The target is the surface-adhesin protein E-like domain-containing protein from Gemmatimonadota, and the binder is a nanobody.

Target sequence: MRAHHLLALLPLLAGASASAQTKGKSTAQPRWLEIGKTVVGNPVYLDRRTMTTKGGIITATLRVAFVKPVRTARGELTSSRTIIMVDCAKRELAVKENWYYHDEKANRVYEHKVVGQPGFAKAFEGSMQGVAVAHLCAR

Starting nanobody sequence, the first template: QVQLVESGGGLVQPGGSLRLSCAASRSISGFAAAGWYRQAPGKERESVASHVRGKAPKYADSVKGRFTISRDNAKNTVYLQMNSLKPEDTAVYYCTTLFSQIDFQSWGQGTQVTVSS

Backbone model:
């Protein structure tokens, strides 16, 4: 007469599909939201603080950071900013204003252009404008 | 600044062919993307052909099988071969490019294509 006790049955958990929903509460505290990268790998940021919509047209400011500074005869470019208007019904955008910077934090501007009569047009997939349309007009 | 110059436009009969060229000014990086747009009188500018490096070219339905975009990165030149031309292809044709280092999309000044019998 010999008694042996043990072992605890470990039930194998049947795999329930776990839909883990991470509820991230992102405030608009970061001014610059990364919305994608250009075809050459430069990150594109959206200024969420100043974005407006009027008459079905989105007006927004984009910033592009250059992963490699661009050398010119007058020094290096490190970033750009561009004010755009987007028509999501047509998936087109217009450029209102553009800056290229030597040093954006110091407000050292290499070039600034104001477009007097902005025209709506398609943009290349992989351009900063194409990244913006894809993000702003998603669905 | 880099400038784009289109050439190769002109008057051609229906069924004819033209090759458009778009040359960048000197000393640029290679193109990450290129495209051709056109604008007929009284109409909006429309995409004709585009090519992003590493992807298949895209064409407007109205030109598929007739038009071919190509590029020569060593010459900083983009081409549009236009075959089987129709009167509805009459427009000013604009090239555009994306310069890879600064993500700058530049436009040419346009070249007229007229297809008439």
């Amino acid at each position: 007469m010999r008694a042996h006790h043990l072992l605890a049955l470990l039930p194998l958990l049947a795999g329930a599909s776990a839909s883990a929903q991470t509820k991230g509460k992102s405030t608009a505290q970061p001014r610059w939201l990364e919305i994608g990268k250009t075809v050459v790998g430069n990150p594109v940021y959206l200024d969420r603080r100043t974005m407006t919509t009027k008459g079905g047209i989105i007006t927004a400011t984009l910033r592009v950071a250059f992963v490699k500074p661009v050398r010119t005869a007058r020094g290096e470019l490190t970033s750009s900013r561009t004010i755009i208007m987007v028509d999501c019904a047509k998936r087109e955008l217009a450029v209102k204003e553009n800056w290229y910077y030597h040093d954006e934090k110091a407000n050292r501007v290499y070039e600034h252009k104001v477009v007097g009569q902005p025209g709506f047009a398609k943009a290349f997939e992989g351009s900063m404008q194409g990244v913006a349309v894809a993000h702003l007009c998603a669905r | 600044q880099v400038q784009l110059v289109e050439s190769g436009g002109g008057l051609v009969q229906p069924g004819g062919s033209l090759r458009l060229s778009c040359a960048a000014s000197r000393s640029i990086s290679g193109f990450a993307a290129a495209g051709w747009y056109r604008q007929a009188p009284g109409k909006e500018r429309e995409s004709v052909a585009s090519h992003v490096r590493g992807k298949a070219p895209k064409y407007a339905d109205s030109v598929k099988g007739r038009f071919t975009i190509s590029r020569d990165n060593a010459k900083n030149t983009v081409y549009l071969q236009m075959n089987s031309l129709k009167p509805e292809d009459t427009a000013v044709y604009y090239c555009t490019t994306l310069f890879s280092q600064i993500d700058f999309q530049s436009w040419g000044q346009g070249t007229q294509v007229t297809v008439s019998s």

Every structure and every effect described here was computed; nothing was measured in a binding experiment.

## Design 1: A32→Y

Mutation A32→Y, in CDR1, was predicted to be helpful, and the design became the new template. The starting alanine only grazed the target's V39, whereas Y32 rested firmly against it. A likely reason is size: tyrosine's large aromatic ring can cover more of a valine than alanine's single methyl group. The binder's framework residue R45 also gained contacts, with hydrogen bonds to the side chain of the target's Q117 and the backbone of P118, so the tyrosine's own contact may not be the whole story.

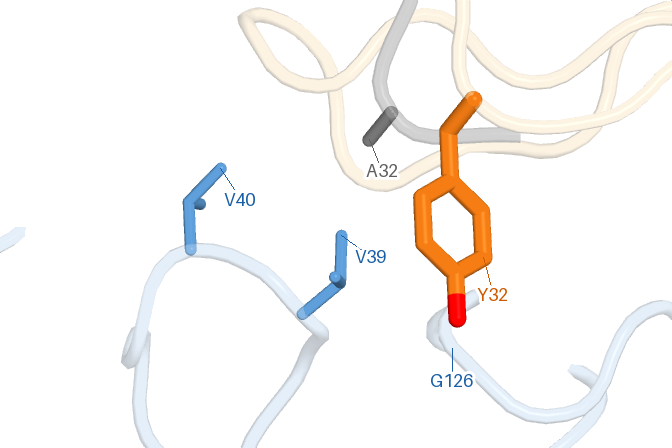
A32→Y beside the target's V39, V40 and G126, with the old side chain in gray, the new one in orange and the target's residues in blue. The close-ups each come from a single predicted structure, whose polar contacts are dashed; the text goes by what most predictions agree on, which may be fewer bonds.

## Design 2: Y32→D/F104→Y

With Y32→D in CDR1 and F104→Y in CDR3, predicted binding was unchanged, and the template stayed as it was. D32 made only light contact with the target's V39 and V40. At 104, the template's phenylalanine had sat against the target's V95, N98 and M128, while the tyrosine merely brushed Y100. The nanobody also shifted in its modelled position, losing the R45 hydrogen bonds and bringing its E44 near the target's E92, two negative charges that should repel. S50 and K55 gained contacts with F124 and E125, which may have offset these losses.

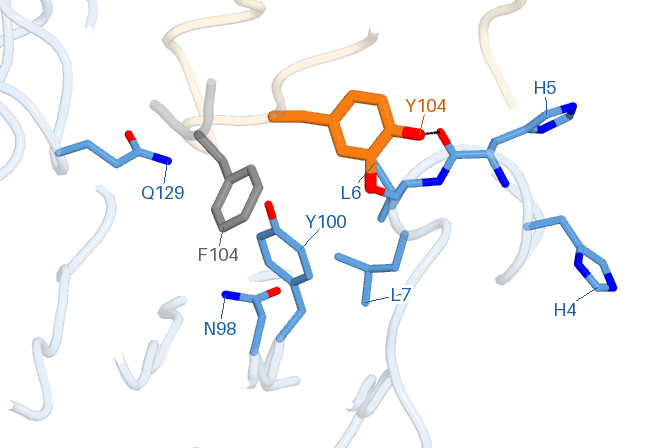
F104→Y in CDR3, drawn with the target's N98, Y100 and Q129 among its neighbors.

## Design 3: Y32→L

Replacing the CDR1 tyrosine by leucine, Y32→L, was predicted to be harmless: neither better nor worse than the template, which was kept. L32 touched the target's V39 and V40 lightly, where Y32 had leaned on V39 alone. Leucine is smaller but still hydrophobic, which probably suits these two valines. Two contacts elsewhere disappeared, the hydrogen bond from R45 to the target's Q117 and the salt bridge from K55 to E125, without a predicted penalty overall.

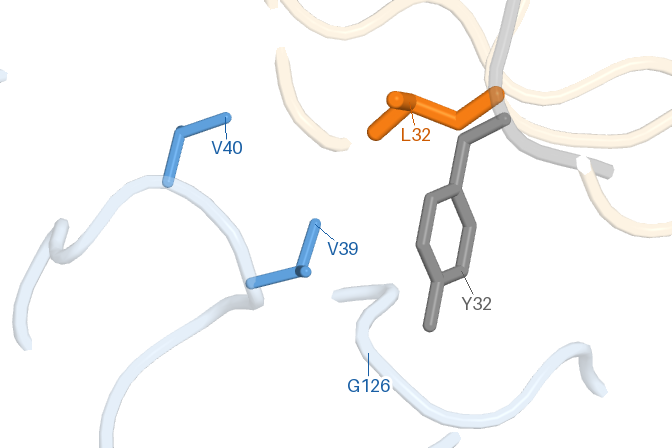
Y32→L in CDR1, facing the target's V39, V40 and G126.

## Design 4: A34→V/Q101→P/D103→S

The combination of A34→V in CDR1 with Q101→P and D103→S in CDR3 was a much poorer predicted binder, and the template did not change. In the template, A34 lightly touched the target's F124, Q101 skimmed V40 and V70, and D103 hydrogen-bonded to T38 and N42 while its backbone paired with that of M128. The model found no reliable placement for the variant, so its contacts cannot be compared. Proline restricts the backbone and may have disturbed the loop, but the three mutations were never separated.

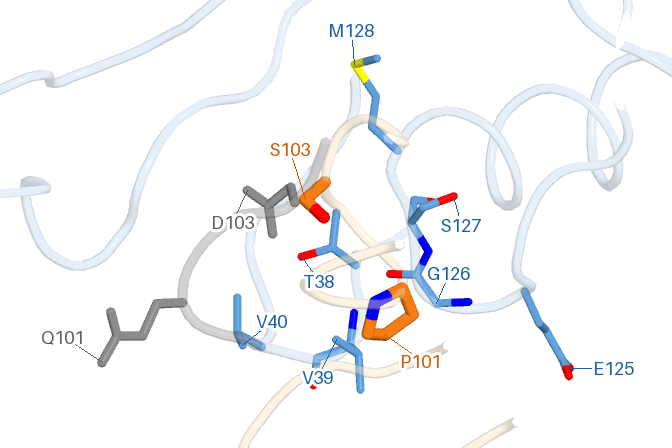
Q101→P and D103→S laid onto the earlier design's pose, near the target's T38, V39, V40 and M128.

## Design 5: Y32→N

Asparagine in CDR1, Y32→N, was predicted to bind worse than the template, which therefore stayed in place. The tyrosine's broad contact with the target's V39 shrank to a slight one. Asparagine is both smaller and more polar, and so probably a weaker partner for valine. All of R45's contacts with the target's Q117 and P118 vanished as well. Since this was a single mutation, the predicted loss belongs to it, whether it acted directly or through R45.

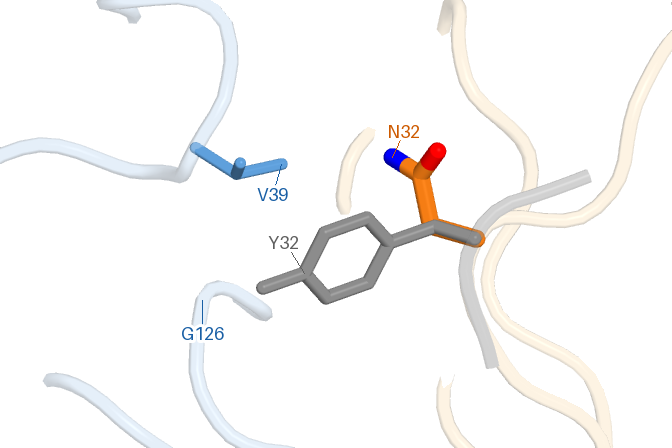
Y32→N in CDR1, beside the target's V39 and G126.

## Design 6: S100→T/F104→W

Two CDR3 mutations, S100→T and F104→W, together were predicted to destabilize the complex, and the template was retained. Locally, little seemed wrong. T100 filled in against the target's V39 and V40, which S100 had only grazed; W104 kept the phenylalanine's neighbors V95, N98 and M128; and I102 gained contact with Y100. R45 lost its hydrogen bonds to Q117 and P118. Tryptophan's greater bulk may have fitted less comfortably, but the contacts do not settle the matter.

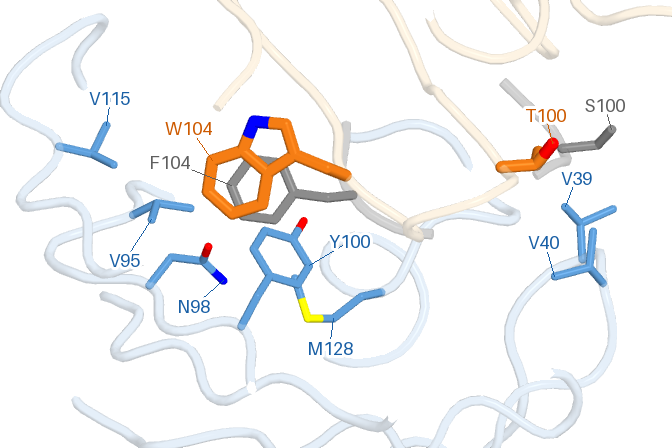
S100→T and F104→W in CDR3, among the target's V39, V40, V95, N98, Y100 and M128.

## Design 7: Y32→R/S100→N/F104→W

Y32→R in CDR1, joined by S100→N and F104→W in CDR3, was a poorer predicted binder than the template, which again remained. R32 still lay along the target's V39, but N100 lost the serine's light touch on V39 and V40. W104 held the old contacts with V95, N98 and M128 and added T82. R45 let go of Q117 and P118. Arginine's positive charge gains little from a valine, a possible contributor, though no single mutation can be blamed.

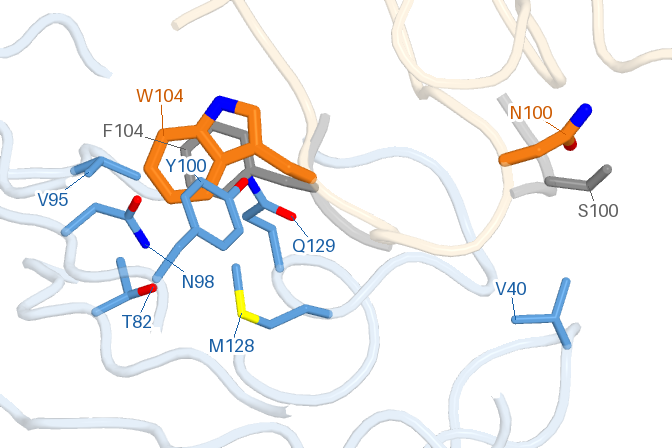
S100→N and F104→W in CDR3, with the target's V40, T82, V95, N98 and M128.

## Design 8: I102→T/D103→G/F104→L

Three neighboring CDR3 mutations, I102→T, D103→G and F104→L, were together predicted to improve binding greatly, and all three entered the template. I102 had only skimmed the target's Y100; T102 rested on F66, and its backbone hydrogen-bonded to N42. G103 gave up the aspartate's side-chain bonds to T38 and N42 but kept the backbone pairing with M128. L104 exchanged V95 and N98 for V64 and Y100 while staying on M128, a largely hydrophobic setting that should suit leucine. V2, I28 and Q101 also gained contacts, with Y100, V70 and V70 respectively. The gain came even though R45 lost its contacts with Q117 and P118. How much each mutation contributed is unknown.

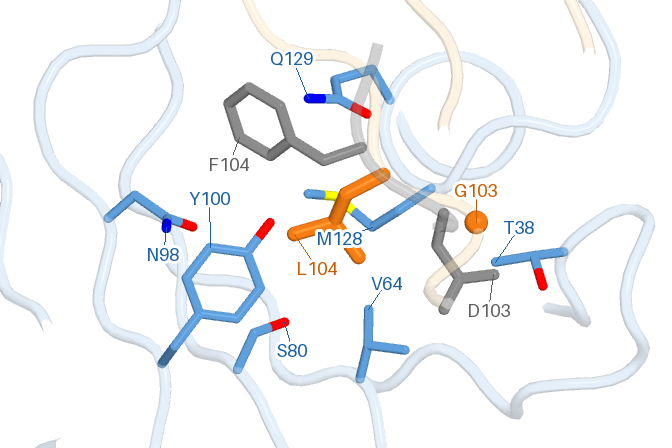
D103→G and F104→L in CDR3, near the target's T38, V64, N98, Y100 and M128.

## Design 9: G35→E/S50→A/L104→P

Introducing G35→E in CDR1, S50→A in CDR2 and L104→P in CDR3 was predicted to be very harmful, so the template was unchanged. G35 and S50 had each touched the target's F124 lightly, and L104 had nestled against V64, Y100 and M128. The variant could not be placed with any certainty, leaving no new contacts to read. Glutamate's negative charge near the aromatic F124 is one plausible problem, but the mutations were tested only together.

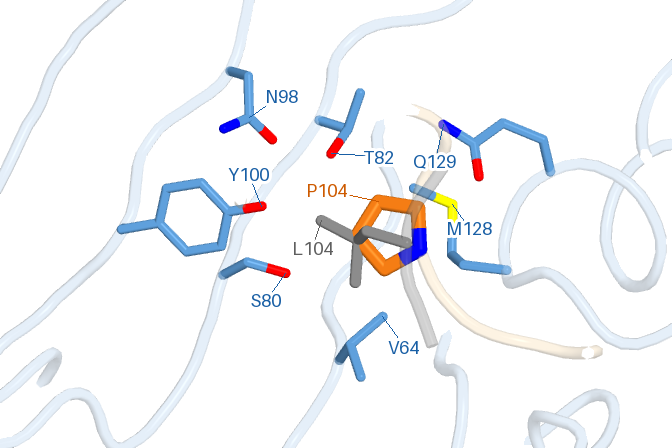
L104→P laid onto the earlier design's pose, with the target's V64, Y100 and M128.

## Design 10: A34→G/G35→P/T102→I

A34→G and G35→P in CDR1, with T102→I in CDR3, gave a far worse predicted binder, and the template held. The first two positions had made slight contact with the target's F124, while T102 had touched F66 and bonded to N42 through its backbone. No trustworthy pose emerged for the variant. The rigid proline at 35 may have strained the nanobody, whereas isoleucine at 102 had been present in earlier templates, though with different neighbors at 103 and 104.

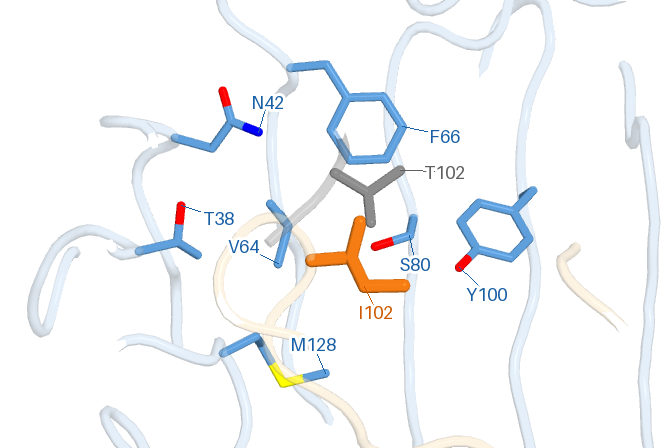
T102→I laid onto the earlier design's pose, around the target's N42, V64, F66 and Y100.

## Design 11: L98→S/G103→L/L104→F

With L98→S, G103→L and L104→F, all in CDR3, predicted binding was severely reduced; the template stayed. S98 kept the target's F124 but lost S127. L103 gained T38, V39 and V40 and preserved the backbone pairing with M128. F104 left V64 and Y100 for T82, V95 and N98. The T102 backbone bond to N42 disappeared, as did the V2 and I28 contacts, although K55 formed a salt bridge with E125. Serine probably offers F124 less hydrophobic surface than leucine, but that is only one of three changes.

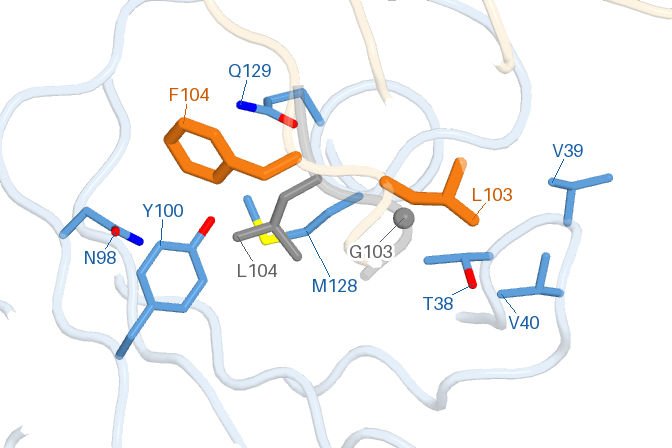
G103→L and L104→F in CDR3, beside the target's T38, V39, V40, N98, Y100 and M128.

## Design 12: Y32→L/V52→R

Y32→L in CDR1 plus V52→R in CDR2 was predicted to stabilize the complex, and both mutations were carried into the template. L32 traded the tyrosine's contact with the target's V39 for lighter ones with V39 and V40. V52 had made no lasting contact, whereas R52 lay against E125 and hydrogen-bonded to its backbone. Opposite charges probably favor this pairing. Y32→L alone had been neutral in an earlier template, which points toward R52 without proving its share.

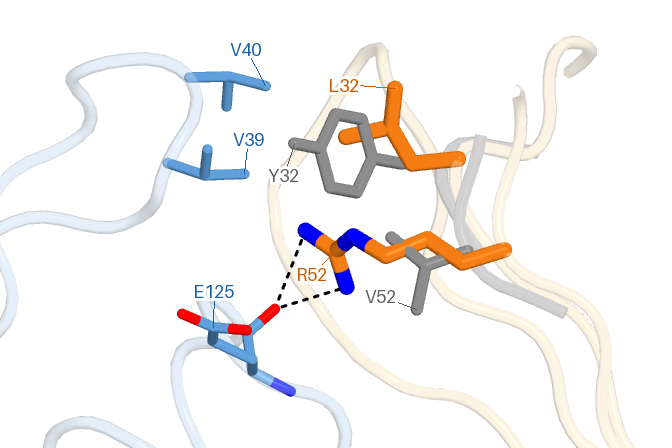
Y32→L and V52→R, shown with the target's V39, V40 and E125.

## Design 13: S50→M/Q105→Y

Combining S50→M in CDR2 with Q105→Y in CDR3 was predicted to weaken binding drastically, so the template was kept. S50 had only brushed the target's F124. Q105 had done much more: it rested on A123 and F124, its side chain hydrogen-bonded to F124's backbone, and its own backbone bonded to Q129. The variant's modelled position was too uncertain to show what replaced these contacts. Tyrosine's bulk may not fit where glutamine did, although S50→M could also be responsible.

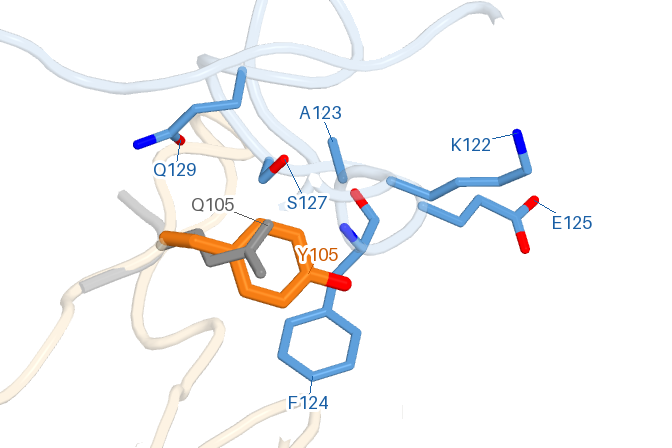
Q105→Y laid onto the earlier design's pose, near the target's A123, F124 and Q129.

## Design 14: A34→P/T97→N/S100→G

A34→P in CDR1, with T97→N and S100→G in CDR3, was a far poorer predicted binder, leaving the template in place. P34 lost the alanine's slight contact with the target's F124, while N97 and G100 kept light touches on F124 and V40. The whole nanobody also moved in the model. These small local differences do not explain so large an effect; proline's rigidity is a possible cause, but an untested one.

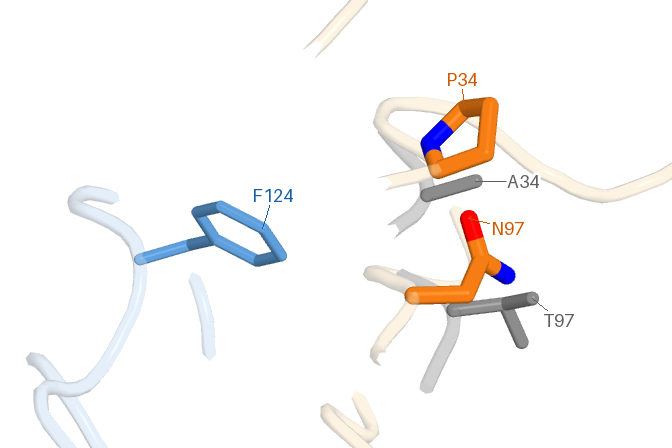
A34→P and T97→N, drawn with the target's F124.

## Design 15: G103→N/Q105→W

Two CDR3 mutations, G103→N and Q105→W, were jointly predicted to be strongly harmful, and the template survived. G103 had paired through its backbone with the target's M128, and Q105 had held A123, F124 and Q129 as before. The model gave no dependable picture of the variant. Tryptophan is much larger than glutamine and cannot copy its amide group, which may matter here, but asparagine's part remains unresolved.

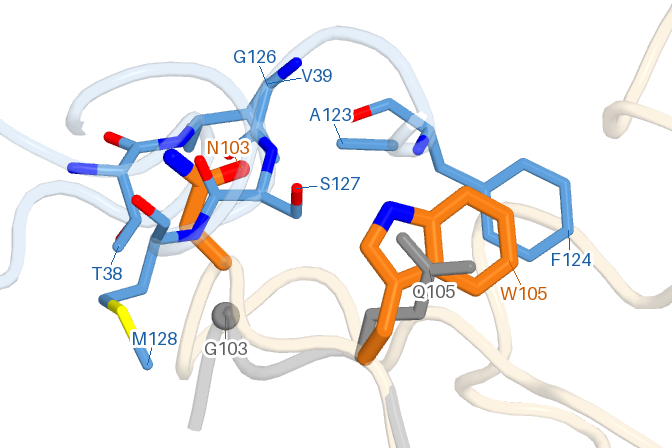
G103→N and Q105→W laid onto the earlier design's pose, with the target's T38, A123, F124 and M128.

## Design 16: T97→A/G103→K

T97→A and G103→K, both in CDR3, were together predicted to bind much worse, and the template was not replaced. T97 had made only marginal contact with the target's F124, while G103 had supplied the backbone pairing with M128. Again, the variant's position was unclear. Lysine adds a long, charged side chain where glycine had none, a plausible source of trouble, though T97→A was never tested alone.

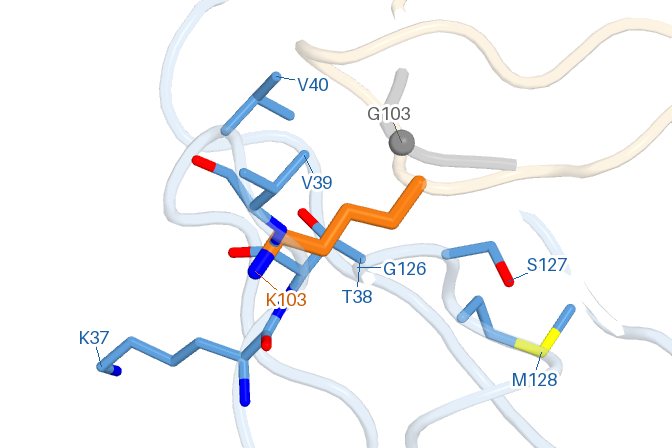
G103→K laid onto the earlier design's pose, near the target's T38, V39, V40 and M128.

## The final design

The best predicted binder was design 12, which carries A32→L, V52→R, I102→T, D103→G and F104→L relative to the start. Its predicted improvement over the starting nanobody was large.

Final nanobody sequence: QVQLVESGGGLVQPGGSLRLSCAASRSISGFLAAGWYRQAPGKERESVASHRRGKAPKYADSVKGRFTISRDNAKNTVYLQMNSLKPEDTAVYYCTTLFSQTGLQSWGQGTQVTVSS

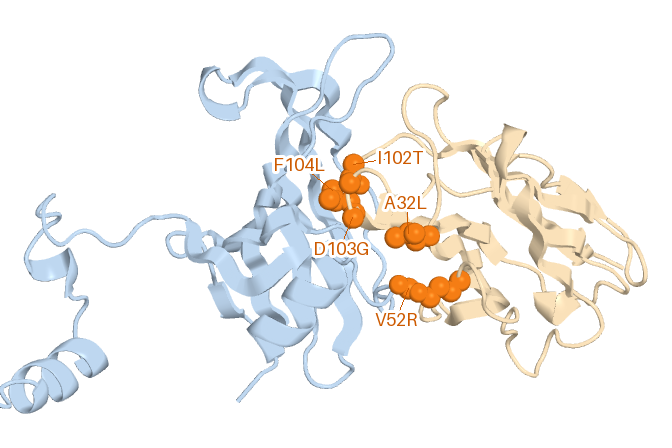
The whole final complex, with the target in pale blue, the nanobody in pale orange and the side chains that differ from the start as orange spheres.

## What this target wants from a binder

The predictions favor a CDR3 that combines hydrophobic contact with backbone bonding. At 104, leucine suits the target's V64, Y100 and M128; tryptophan appeared only in poorer designs, and returning to phenylalanine accompanied a large loss, always alongside other mutations. Glycine at 103 keeps the backbone pairing with M128, and leucine, asparagine and lysine there all came in much worse combinations. Threonine at 102 meets F66 and N42. Glutamine at 105 serves F124 and Q129, and both aromatic replacements coincided with large losses.

Around F124, the modelled contacts also favor small A33, T96 and hydrophobic L98. Near the target's charged residues, R52 suits E125 and E44 forms a salt bridge with K90. Position 32 tolerates tyrosine or leucine against V39 and V40, while asparagine was predicted to be worse. Aspartate was neutral there, but only with a second mutation, so polarity alone is not the rule.

Prolines at 34, 35, 101 and 104 are best avoided, since each appeared in a much poorer predicted binder, though never alone. A33, Y37, E44, T96 and W107 were never varied, so their value is inferred from contacts only.